Nanobody Variants Against a Carrier Domain-Containing Protein

The target is a carrier domain-containing protein from Streptomyces, and the sequence shown may be one domain of it.

Target sequence: MNIREEVVTVLRGIGFRDDELTDGTVLAADLGIDSTELVEIVVALEQHFGIRVDMDEEGAFRTFGDLVACADRLMSVREG

Starting nanobody: EVQLVESGGGLVQAGGSLRLSCVASGIILDSLILAWYRQPPGNERDWVATILGGIKRYADSVKGRFTVSRDNAKNTLYLQMNSLEPEDTATYYCWDFDRDIWGQGTLVTVSS

The two are predicted to dock like this:
């Protein structure tokens, strides 16, 4: 499973383009994602990967790369 | 049998309005991600709008003109299209991302 490609797949389902999704892409400033939208995106990732994200433990998700890193880490623990 | 069926397309003058419907059968339309796409003649399928849970997102080209909504009682996803322009001419499809199913499409033609 390619975690990054699966995160991209979810974000494409809500209208983001591949070319705007790089590790440094800032979710709020570059994509216009507010805190309510971020919560829903995290829920979508939880459902897609079958993981549970504790947003208090994970801290702030500032960039697209933060989302990928979170999914990658949680999938490693679940599968490992 | 699980399917999505779009309706409400047709011929409309520029500046007019249409409301598209996408009715689900064989499932409850409760997916987290539900979307509208469109395919202009001779072109690729383009994203139009998505419901993500309680949040609505729109392509820049349709913001302020189109509204996506869901009526759970009718098991239906809607796209209200106002201030239509010739560039909106396309076959419109609904998509249930969670289940990865598409409708067969409804044609919208906007004349100048």
């Amino acid at each position: 499973m390619n975690i990054r490609e699966e995160v991209v797949t979810v974000l494409r389902g809500i209208g983001f383009r591949d070319d705007e999704l790089t590790d440094g892409t800032v979710l709020a400033a570059d994509l216009g994602i507010d805190s309510t939208e971020l919560v829903e995106i995290v829920v979508a990732l939880e459902q897609h990967f079958g993981i549970r994200v504790d947003m208090d433990e994970e801290g702030a998700f500032r960039t697209f790369g933060d989302l990928v890193a979170c999914a990658d880490r949680l999938m490693s623990v679940r599968e490992g | 049998e699980v399917q999505l069926v779009e309706s409400g397309g047709g011929l409309v003058q520029a500046g007019g309005s249409l409301r598209l419907s996408c009715v689900a059968s064989g499932i409850i339309l409760d997916s987290l991600i539900l979307a509208w796409y469109r395919q202009p003649p001779g072109n690729e399928r383009d994203w139009v709008a998505t419901i993500l849970g309680g949040i609505k997102r729109y392509a820049d080209s349709v913001k302020g003109r189109f509204t996506v909504s869901r009526d759970n009682a009718k098991n239906t996803l809607y796209l209200q299209m106002n201030s239509l322009e010739p560039e909106d001419t396309a076959t419109y499809y609904c998509w249930d991302f969670d289940r990865d199913i598409w409708g067969q499409g409804t044609l919208v033609t906007v004349s100048s």

Residues are numbered sequentially along each chain as shown, not by an antibody scheme. The structures, and the effects read from them, are computed by a prediction model and have not been tested by experiment.

The first variant carries two replacements in CDR1, Ile33Tyr and Ala35Met. With this pair, the binder may well bind the target far less avidly, so the starting design remains the current lead. In that lead, the binder's Ile33 packs against the target's Ile14, while Ala35 only grazes the target's Gly13. The variant gives no reliably placed interface, so its new contacts cannot be read. Both replacements add bulk, and crowding is a possible reason.

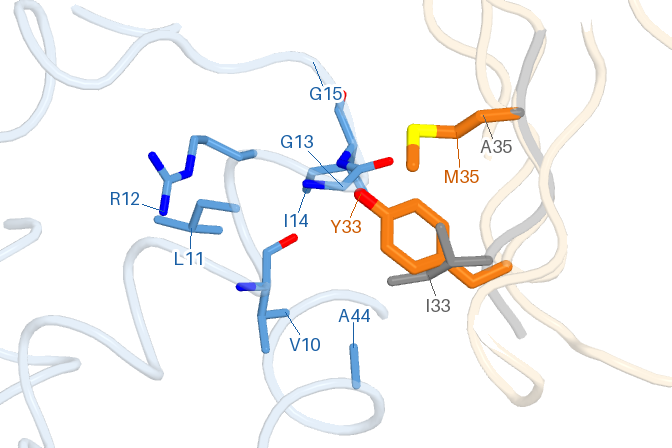
Ile33Tyr and Ala35Met laid onto the earlier design's pose, near the target's Val10, Gly13, Ile14 and Ala44, with the old side chains gray, the new ones orange and the target's residues blue. In every panel, a dashed line is a polar contact in that particular model; the text follows the consensus of the predictions, so the two can differ.

The next variant combines Arg57Leu in CDR2 with Asp98Thr in CDR3. Adding both to the binder should make binding much weaker, and the lead is unchanged. Before the change, the side chain of Arg57 hydrogen-bonds to the backbone of the target's Ile14 and packs against Ile14 and Phe16, while Asp98 hydrogen-bonds to the target's Gln47. Afterward the interface is not predicted with confidence. Leucine has no polar group with which to replace arginine's hydrogen bond, which may contribute, though the pair does not show which replacement matters more.

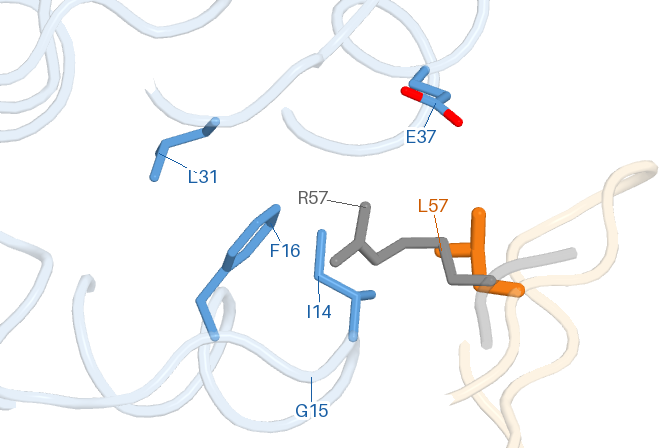
Arg57Leu near the target's Ile14, Phe16 and Glu37.

Two neighbors in CDR1 change next: Leu32Ala and Ile33Leu. If the binder is given both, it will likely bind the target better, and this variant becomes the current lead. Residue 32 gives up its packing on the target's Val43 but keeps Ala44. Residue 33 moves its packing from Ile14 to Val10 and Gly13. Elsewhere, the backbone of Asp30 gains a hydrogen bond to Gln47, the side chain of Trp47 gains one to the backbone of Gly13, and Trp95 now packs on Thr9. These added contacts may explain the gain, but the two replacements cannot be credited separately.

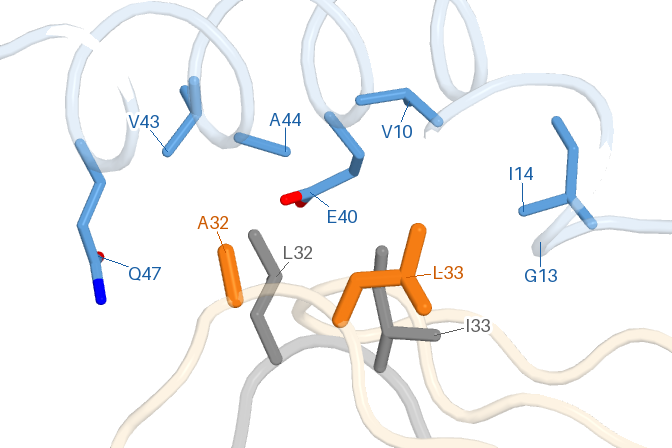
Leu32Ala and Ile33Leu near the target's Val10, Gly13, Ile14, Val43 and Ala44.

From this lead, Leu33Arg is paired with Arg57Tyr. On the matter of these two replacements, binding is predicted to suffer badly, and the lead stays. Leu33 was packing on the target's Val10 and Gly13. Arg57 was holding the backbone of Ile14, packing on Ile14 and Phe16, and forming a salt bridge with the target's Glu37. The new interface cannot be placed with confidence. A likely reason is that the pair puts a positive charge against a nonpolar patch and removes one from beside an acidic residue.

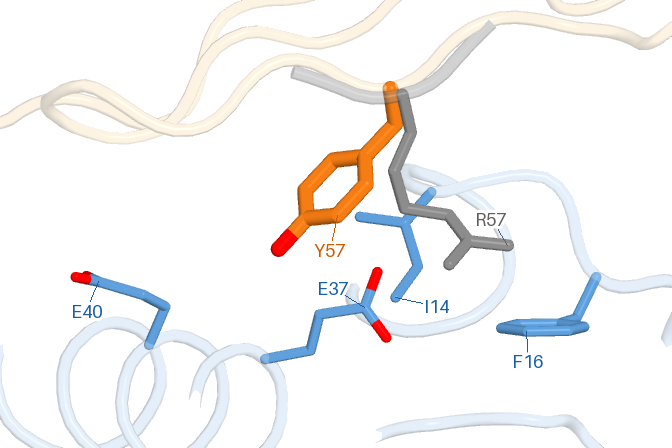
Arg57Tyr laid onto the earlier design's pose, near the target's Ile14, Phe16, Glu37 and Glu40.

Asp30Lys and Asp98Ser come next, in CDR1 and CDR3. In terms of binding, the pair is predicted to be neither a gain nor a loss relative to the current lead, which is kept. Residue 30 meets the target's Gln47 through its own backbone, and that hydrogen bond survives the change. Ser98 still hydrogen-bonds to Gln47 and packs on it, as Asp98 did. Ala32 and Trp47 pick up a few contacts as well. The main contacts at both edited positions are preserved, which probably accounts for the level result.

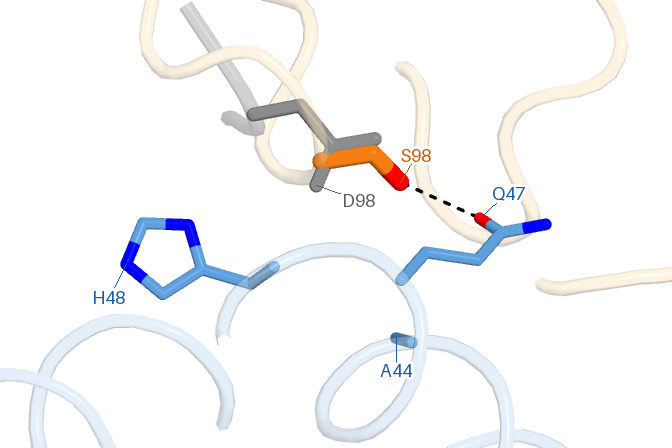
Asp98Ser near the target's Ala44, Gln47 and His48.

The following variant joins Thr50Ser in CDR2 to Phe97Tyr in CDR3. With these replacements, the binder may well bind the target just as before, so the lead does not move. Ser50 reproduces what Thr50 did: a side-chain hydrogen bond to the backbone of the target's Gly13, and packing on Ile14. Tyr97 keeps the phenylalanine's packing on Thr9, Val10 and His48, then adds Ala44, a side-chain hydrogen bond to the backbone of Glu6 and a backbone hydrogen bond to His48. Asp30 loses its bond to Gln47. The contacts do not explain why so many additions bring no predicted benefit.

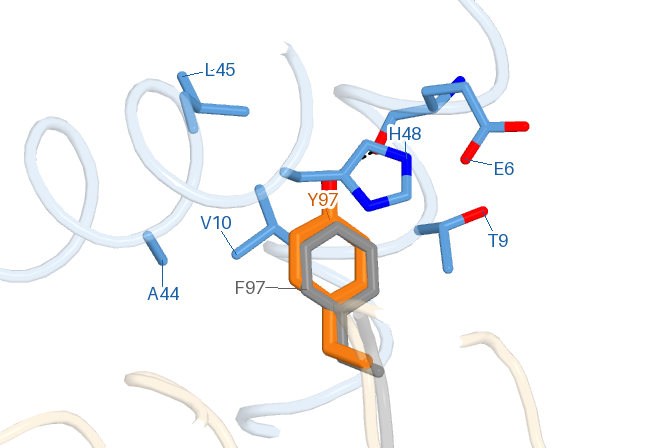
Phe97Tyr near the target's Glu6, Thr9, Val10, Ala44 and His48.

Leu52Pro in CDR2 is now tried with Asp98Asn in CDR3. Adding them to the binder should make binding much weaker, and the lead is retained. Leu52 packs on the target's Ile14, Glu40 and Ile41, whereas Pro52 has only slight contact with Glu40. Asn98 hydrogen-bonds to His48 instead of Gln47. The whole pose shifts, and Ala32 and Leu33 lose their packing on Ala44 and Val10. The lost nonpolar contact at position 52 is a plausible cause, though Asp98Asn may share in it.

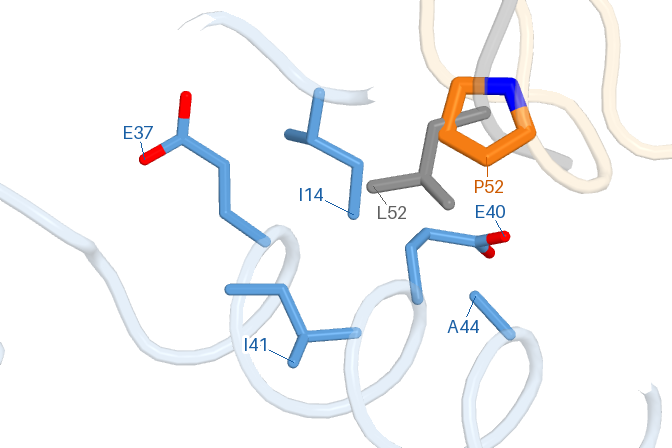
Leu52Pro near the target's Ile14, Glu40 and Ile41.

Another pair is Ala35Asn in CDR1 and Phe97Leu in CDR3. If the binder is given both, it will likely bind the target far worse, and the lead stands. Asn35 touches the target's Gly13 as lightly as Ala35 did. Leu97 still packs on Thr9 and Val10 but no longer on His48. Leu33 also loses Val10, and Trp47 loses its hydrogen bond to the backbone of Gly13, although Tyr37 and Asp98 each gain a hydrogen bond. One possible reason is that leucine gives up the histidine contact and has no polar group to offer in its place.

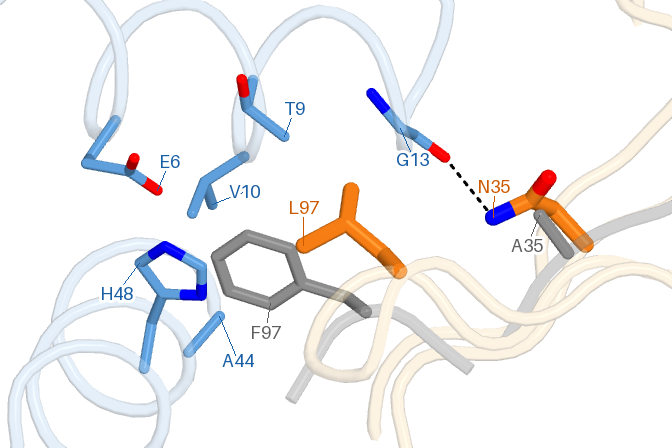
Ala35Asn and Phe97Leu near the target's Thr9, Val10, Gly13 and His48.

Ala32Leu in CDR1 and Gly54Ser in CDR2 are introduced together. On the matter of this pair, binding is predicted to be unaffected, and the lead carries on. Leu32 packs on the target's Val43, Ala44 and Gln47, where Ala32 reaches only Ala44. Ser54 hydrogen-bonds to Glu40 through both its side chain and its backbone, where Gly54 had only a faint contact. Asp98 stops packing on Gln47 but keeps its hydrogen bond. The contacts look richer overall, and they do not reveal why the prediction stays level.

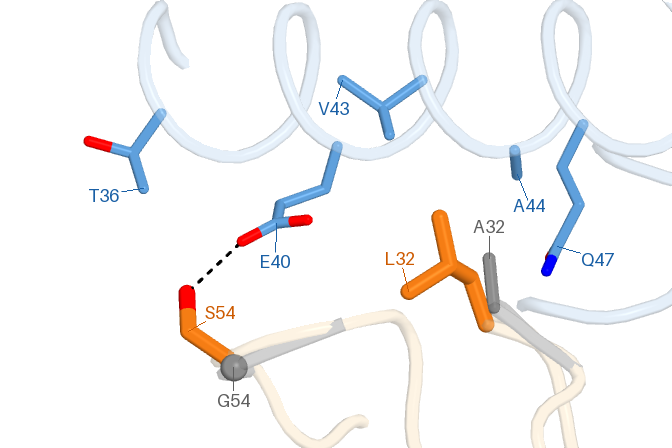
Ala32Leu and Gly54Ser near the target's Glu40, Val43, Ala44 and Gln47.

A single replacement follows at the same CDR2 position: Gly54Asn. In terms of binding, it is predicted to be neither a gain nor a loss relative to the current lead, which is kept. Both glycine and asparagine make only marginal contact with the target's Glu40. With so little at stake there, a change of side chain probably has little to alter.

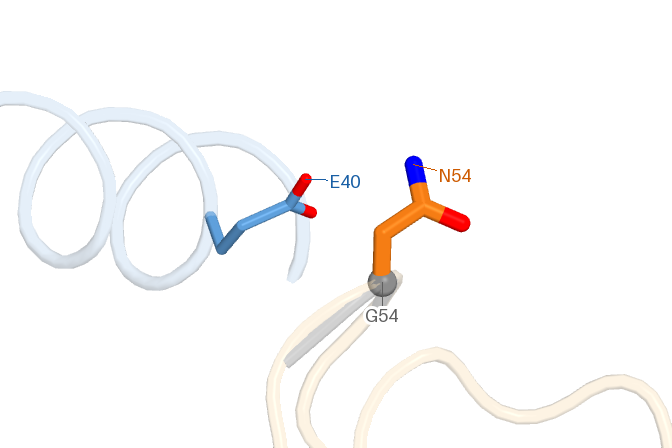
Gly54Asn near the target's Glu40.

The next variant has Ala32Gly in CDR1 and Asp98Ser in CDR3. With both, the binder may well bind the target far less avidly, and the lead is unchanged. Ala32 packs on the target's Ala44, but Gly32 merely brushes Gln47. Ser98 keeps the aspartate's contacts with Gln47 and adds a backbone hydrogen bond to His48. Farther away, Asp30 loses its bond to Gln47, Leu52 its packing on Ile14, and Arg57 its packing on Phe16. Since Asp98Ser was tolerated beside Asp30Lys, suspicion falls on glycine, which has no side chain to pack, but the pair does not prove it.

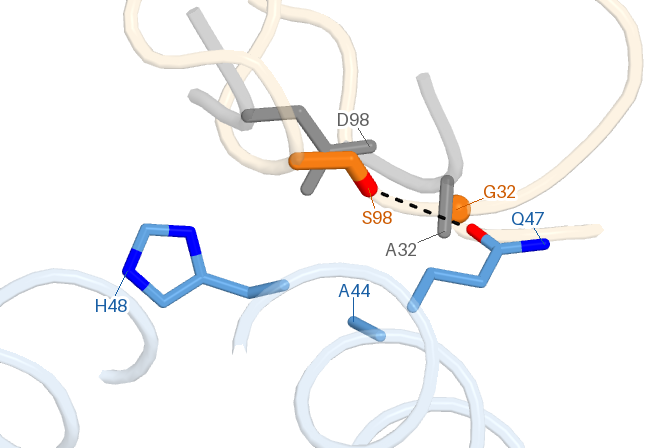
Ala32Gly and Asp98Ser near the target's Ala44, Gln47 and His48.

Leu33Val in CDR1 and Gly53Phe in CDR2 are tested side by side. Adding them to the binder should make binding weaker, and the lead remains. Leu33 packs on the target's Val10 and Gly13, while Val33 makes only faint contact with Gly13 and Ala44. Phe53, by contrast, packs on Glu40, Val43 and Ala44, where Gly53 barely met Glu40. The shorter valine perhaps fills its site less well, and the new aromatic contact does not make up the difference.

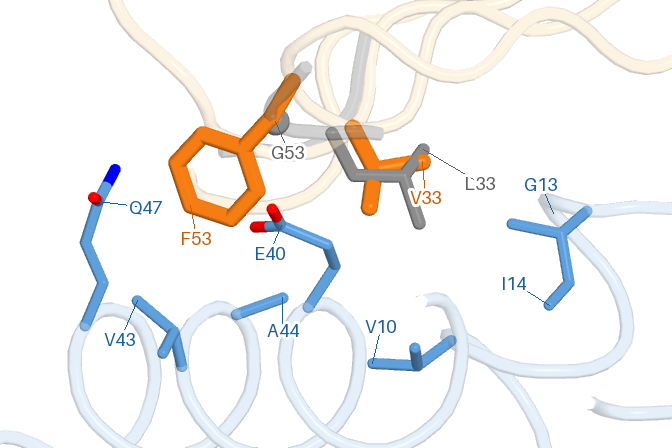
Leu33Val and Gly53Phe near the target's Val10, Gly13, Glu40, Val43 and Ala44.

Asp98Gln, in CDR3, is made on its own. If the binder is given this replacement, it will likely bind the target better, and it becomes the current lead. Gln98 gives up the aspartate's hydrogen bond to the target's Gln47 but still packs on that residue, and its backbone bonds to His48. Ala32 gains contact with Val43 and Gln47, and Phe97 with Ala44, while Arg57 loses its hydrogen bond to the backbone of Ile14. Removing the charge is unlikely to be the whole story, since neutral Ser98 brought no gain; glutamine's greater length may help.

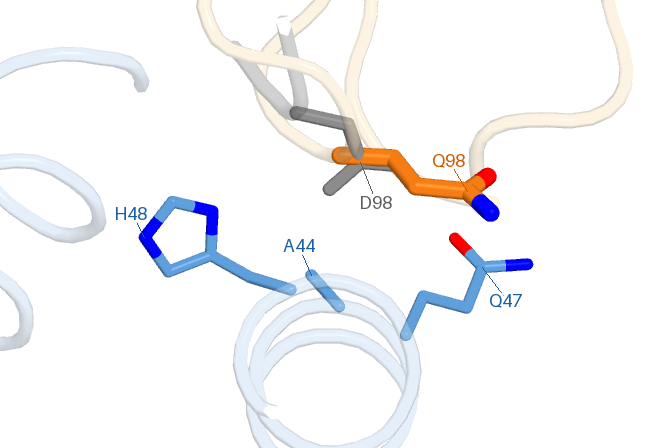
Asp98Gln near the target's Ala44, Gln47 and His48.

On that lead, Thr50Ser returns, this time with Phe97Asn. On the matter of this pair, binding is predicted to improve, and the variant is the new lead. Ser50 keeps the side-chain hydrogen bond to the backbone of the target's Gly13. Phe97 had packed on Thr9, Val10, Ala44, Leu45 and His48; Asn97 packs only on His48, but its side chain hydrogen-bonds to His48 and to the backbone of Ala44. Its own backbone bond to His48 remains. Leu33 gains packing on Gly13 and Ala44, although Ala32 loses its packing. The polar asparagine seems to trade nonpolar contact for hydrogen bonds, but the pair leaves its share of the gain unsettled.

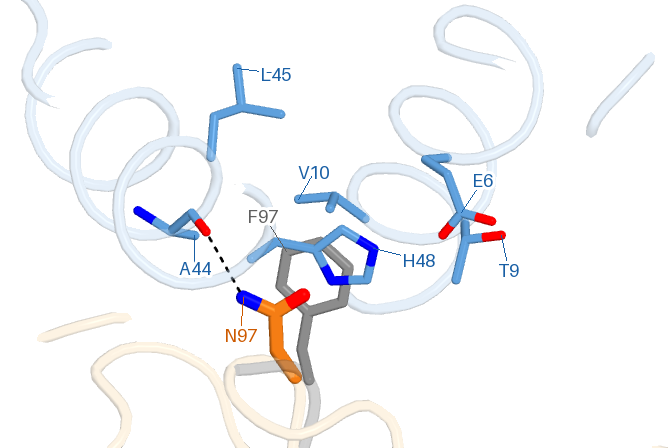
Phe97Asn near the target's Thr9, Val10, Ala44, Leu45 and His48.

Ser50Gln then changes that CDR2 position alone. In terms of binding, it is predicted to be a large step backward from the current lead, which is kept. Ser50 hydrogen-bonds to the backbone of the target's Gly13; with Gln50, no interface is predicted reliably. Glutamine is also polar, so its larger size is the likelier problem.

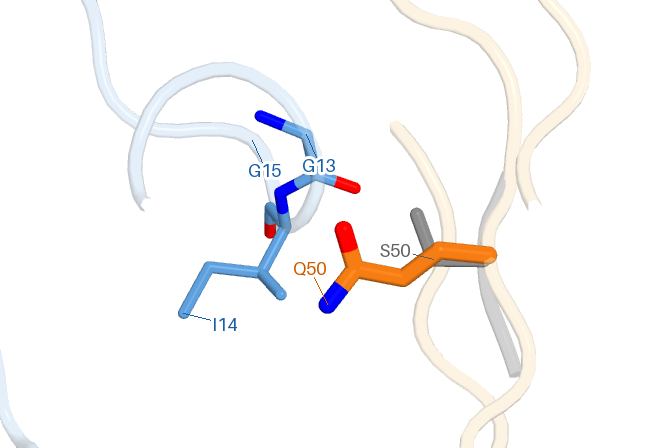
Ser50Gln laid onto the earlier design's pose, near the target's Gly13, Ile14 and Gly15.

Leu33Trp in CDR1 is combined with Asp100Thr in CDR3. With these replacements, the binder may well bind the target far less avidly, and the lead holds. Leu33 packs on the target's Val10, Gly13, Ile14 and Ala44. Asp100 packs on His48 but sits near Glu6, which has the same charge. The variant's contacts cannot be read with confidence. Tryptophan may be too large for the leucine's site, though the effect of Asp100Thr is not isolated.

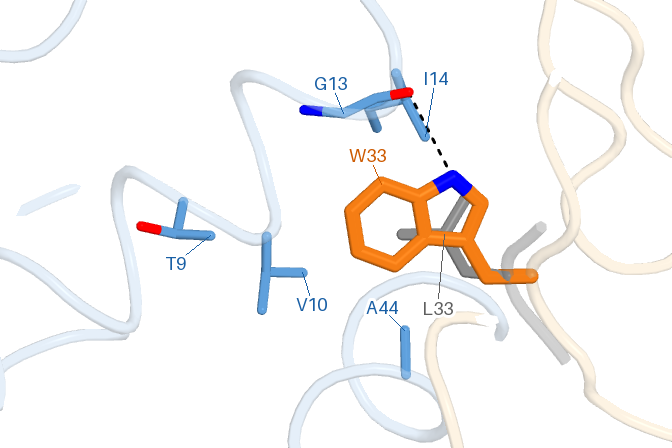
Leu33Trp near the target's Val10, Gly13, Ile14 and Ala44.

The best design overall therefore carries Leu32Ala, Ile33Leu, Thr50Ser, Phe97Asn and Asp98Gln, and it is predicted to bind far better than the starting nanobody.

Final design: EVQLVESGGGLVQAGGSLRLSCVASGIILDSALLAWYRQPPGNERDWVASILGGIKRYADSVKGRFTVSRDNAKNTLYLQMNSLEPEDTATYYCWDNQRDIWGQGTLVTVSS

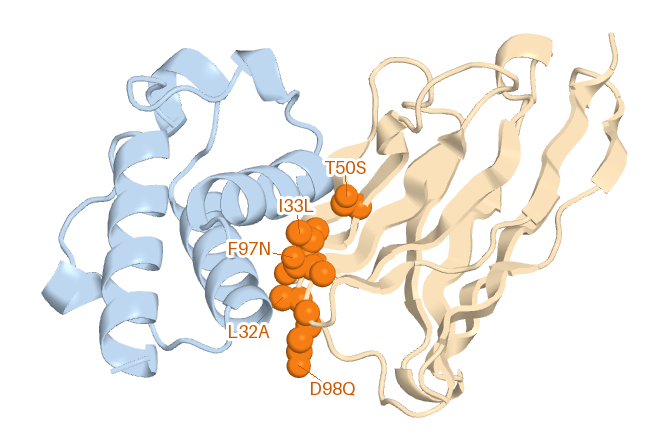
The whole final complex, with the target pale blue, the binder pale orange and the side chains that differ from the start shown as orange spheres.

For this target, the predictions favor a binder with a medium-sized nonpolar side chain at position 33, facing Val10, Gly13, Ile14 and Ala44. Leucine serves best so far; tyrosine, tryptophan, arginine and valine all appear in weaker pairs. Position 50 favors a small hydroxyl side chain that reaches the backbone of Gly13, and glutamine there is clearly disfavored. Arginine suits position 57, beside Glu37 and the backbone of Ile14, and leucine suits position 52, against Ile14, Glu40 and Ile41; their replacements fared badly, but always in pairs.

Near Gln47 and His48, glutamine at position 98 is the one gain seen in isolation. Asparagine at 97 is promising, phenylalanine and tyrosine are workable, and leucine is doubtful. At position 32, alanine and leucine both seem acceptable, while glycine is a risk. Positions 30 and 54 look tolerant and offer little leverage. It seems wise to avoid bulk at position 50, and charge or excess bulk at 33.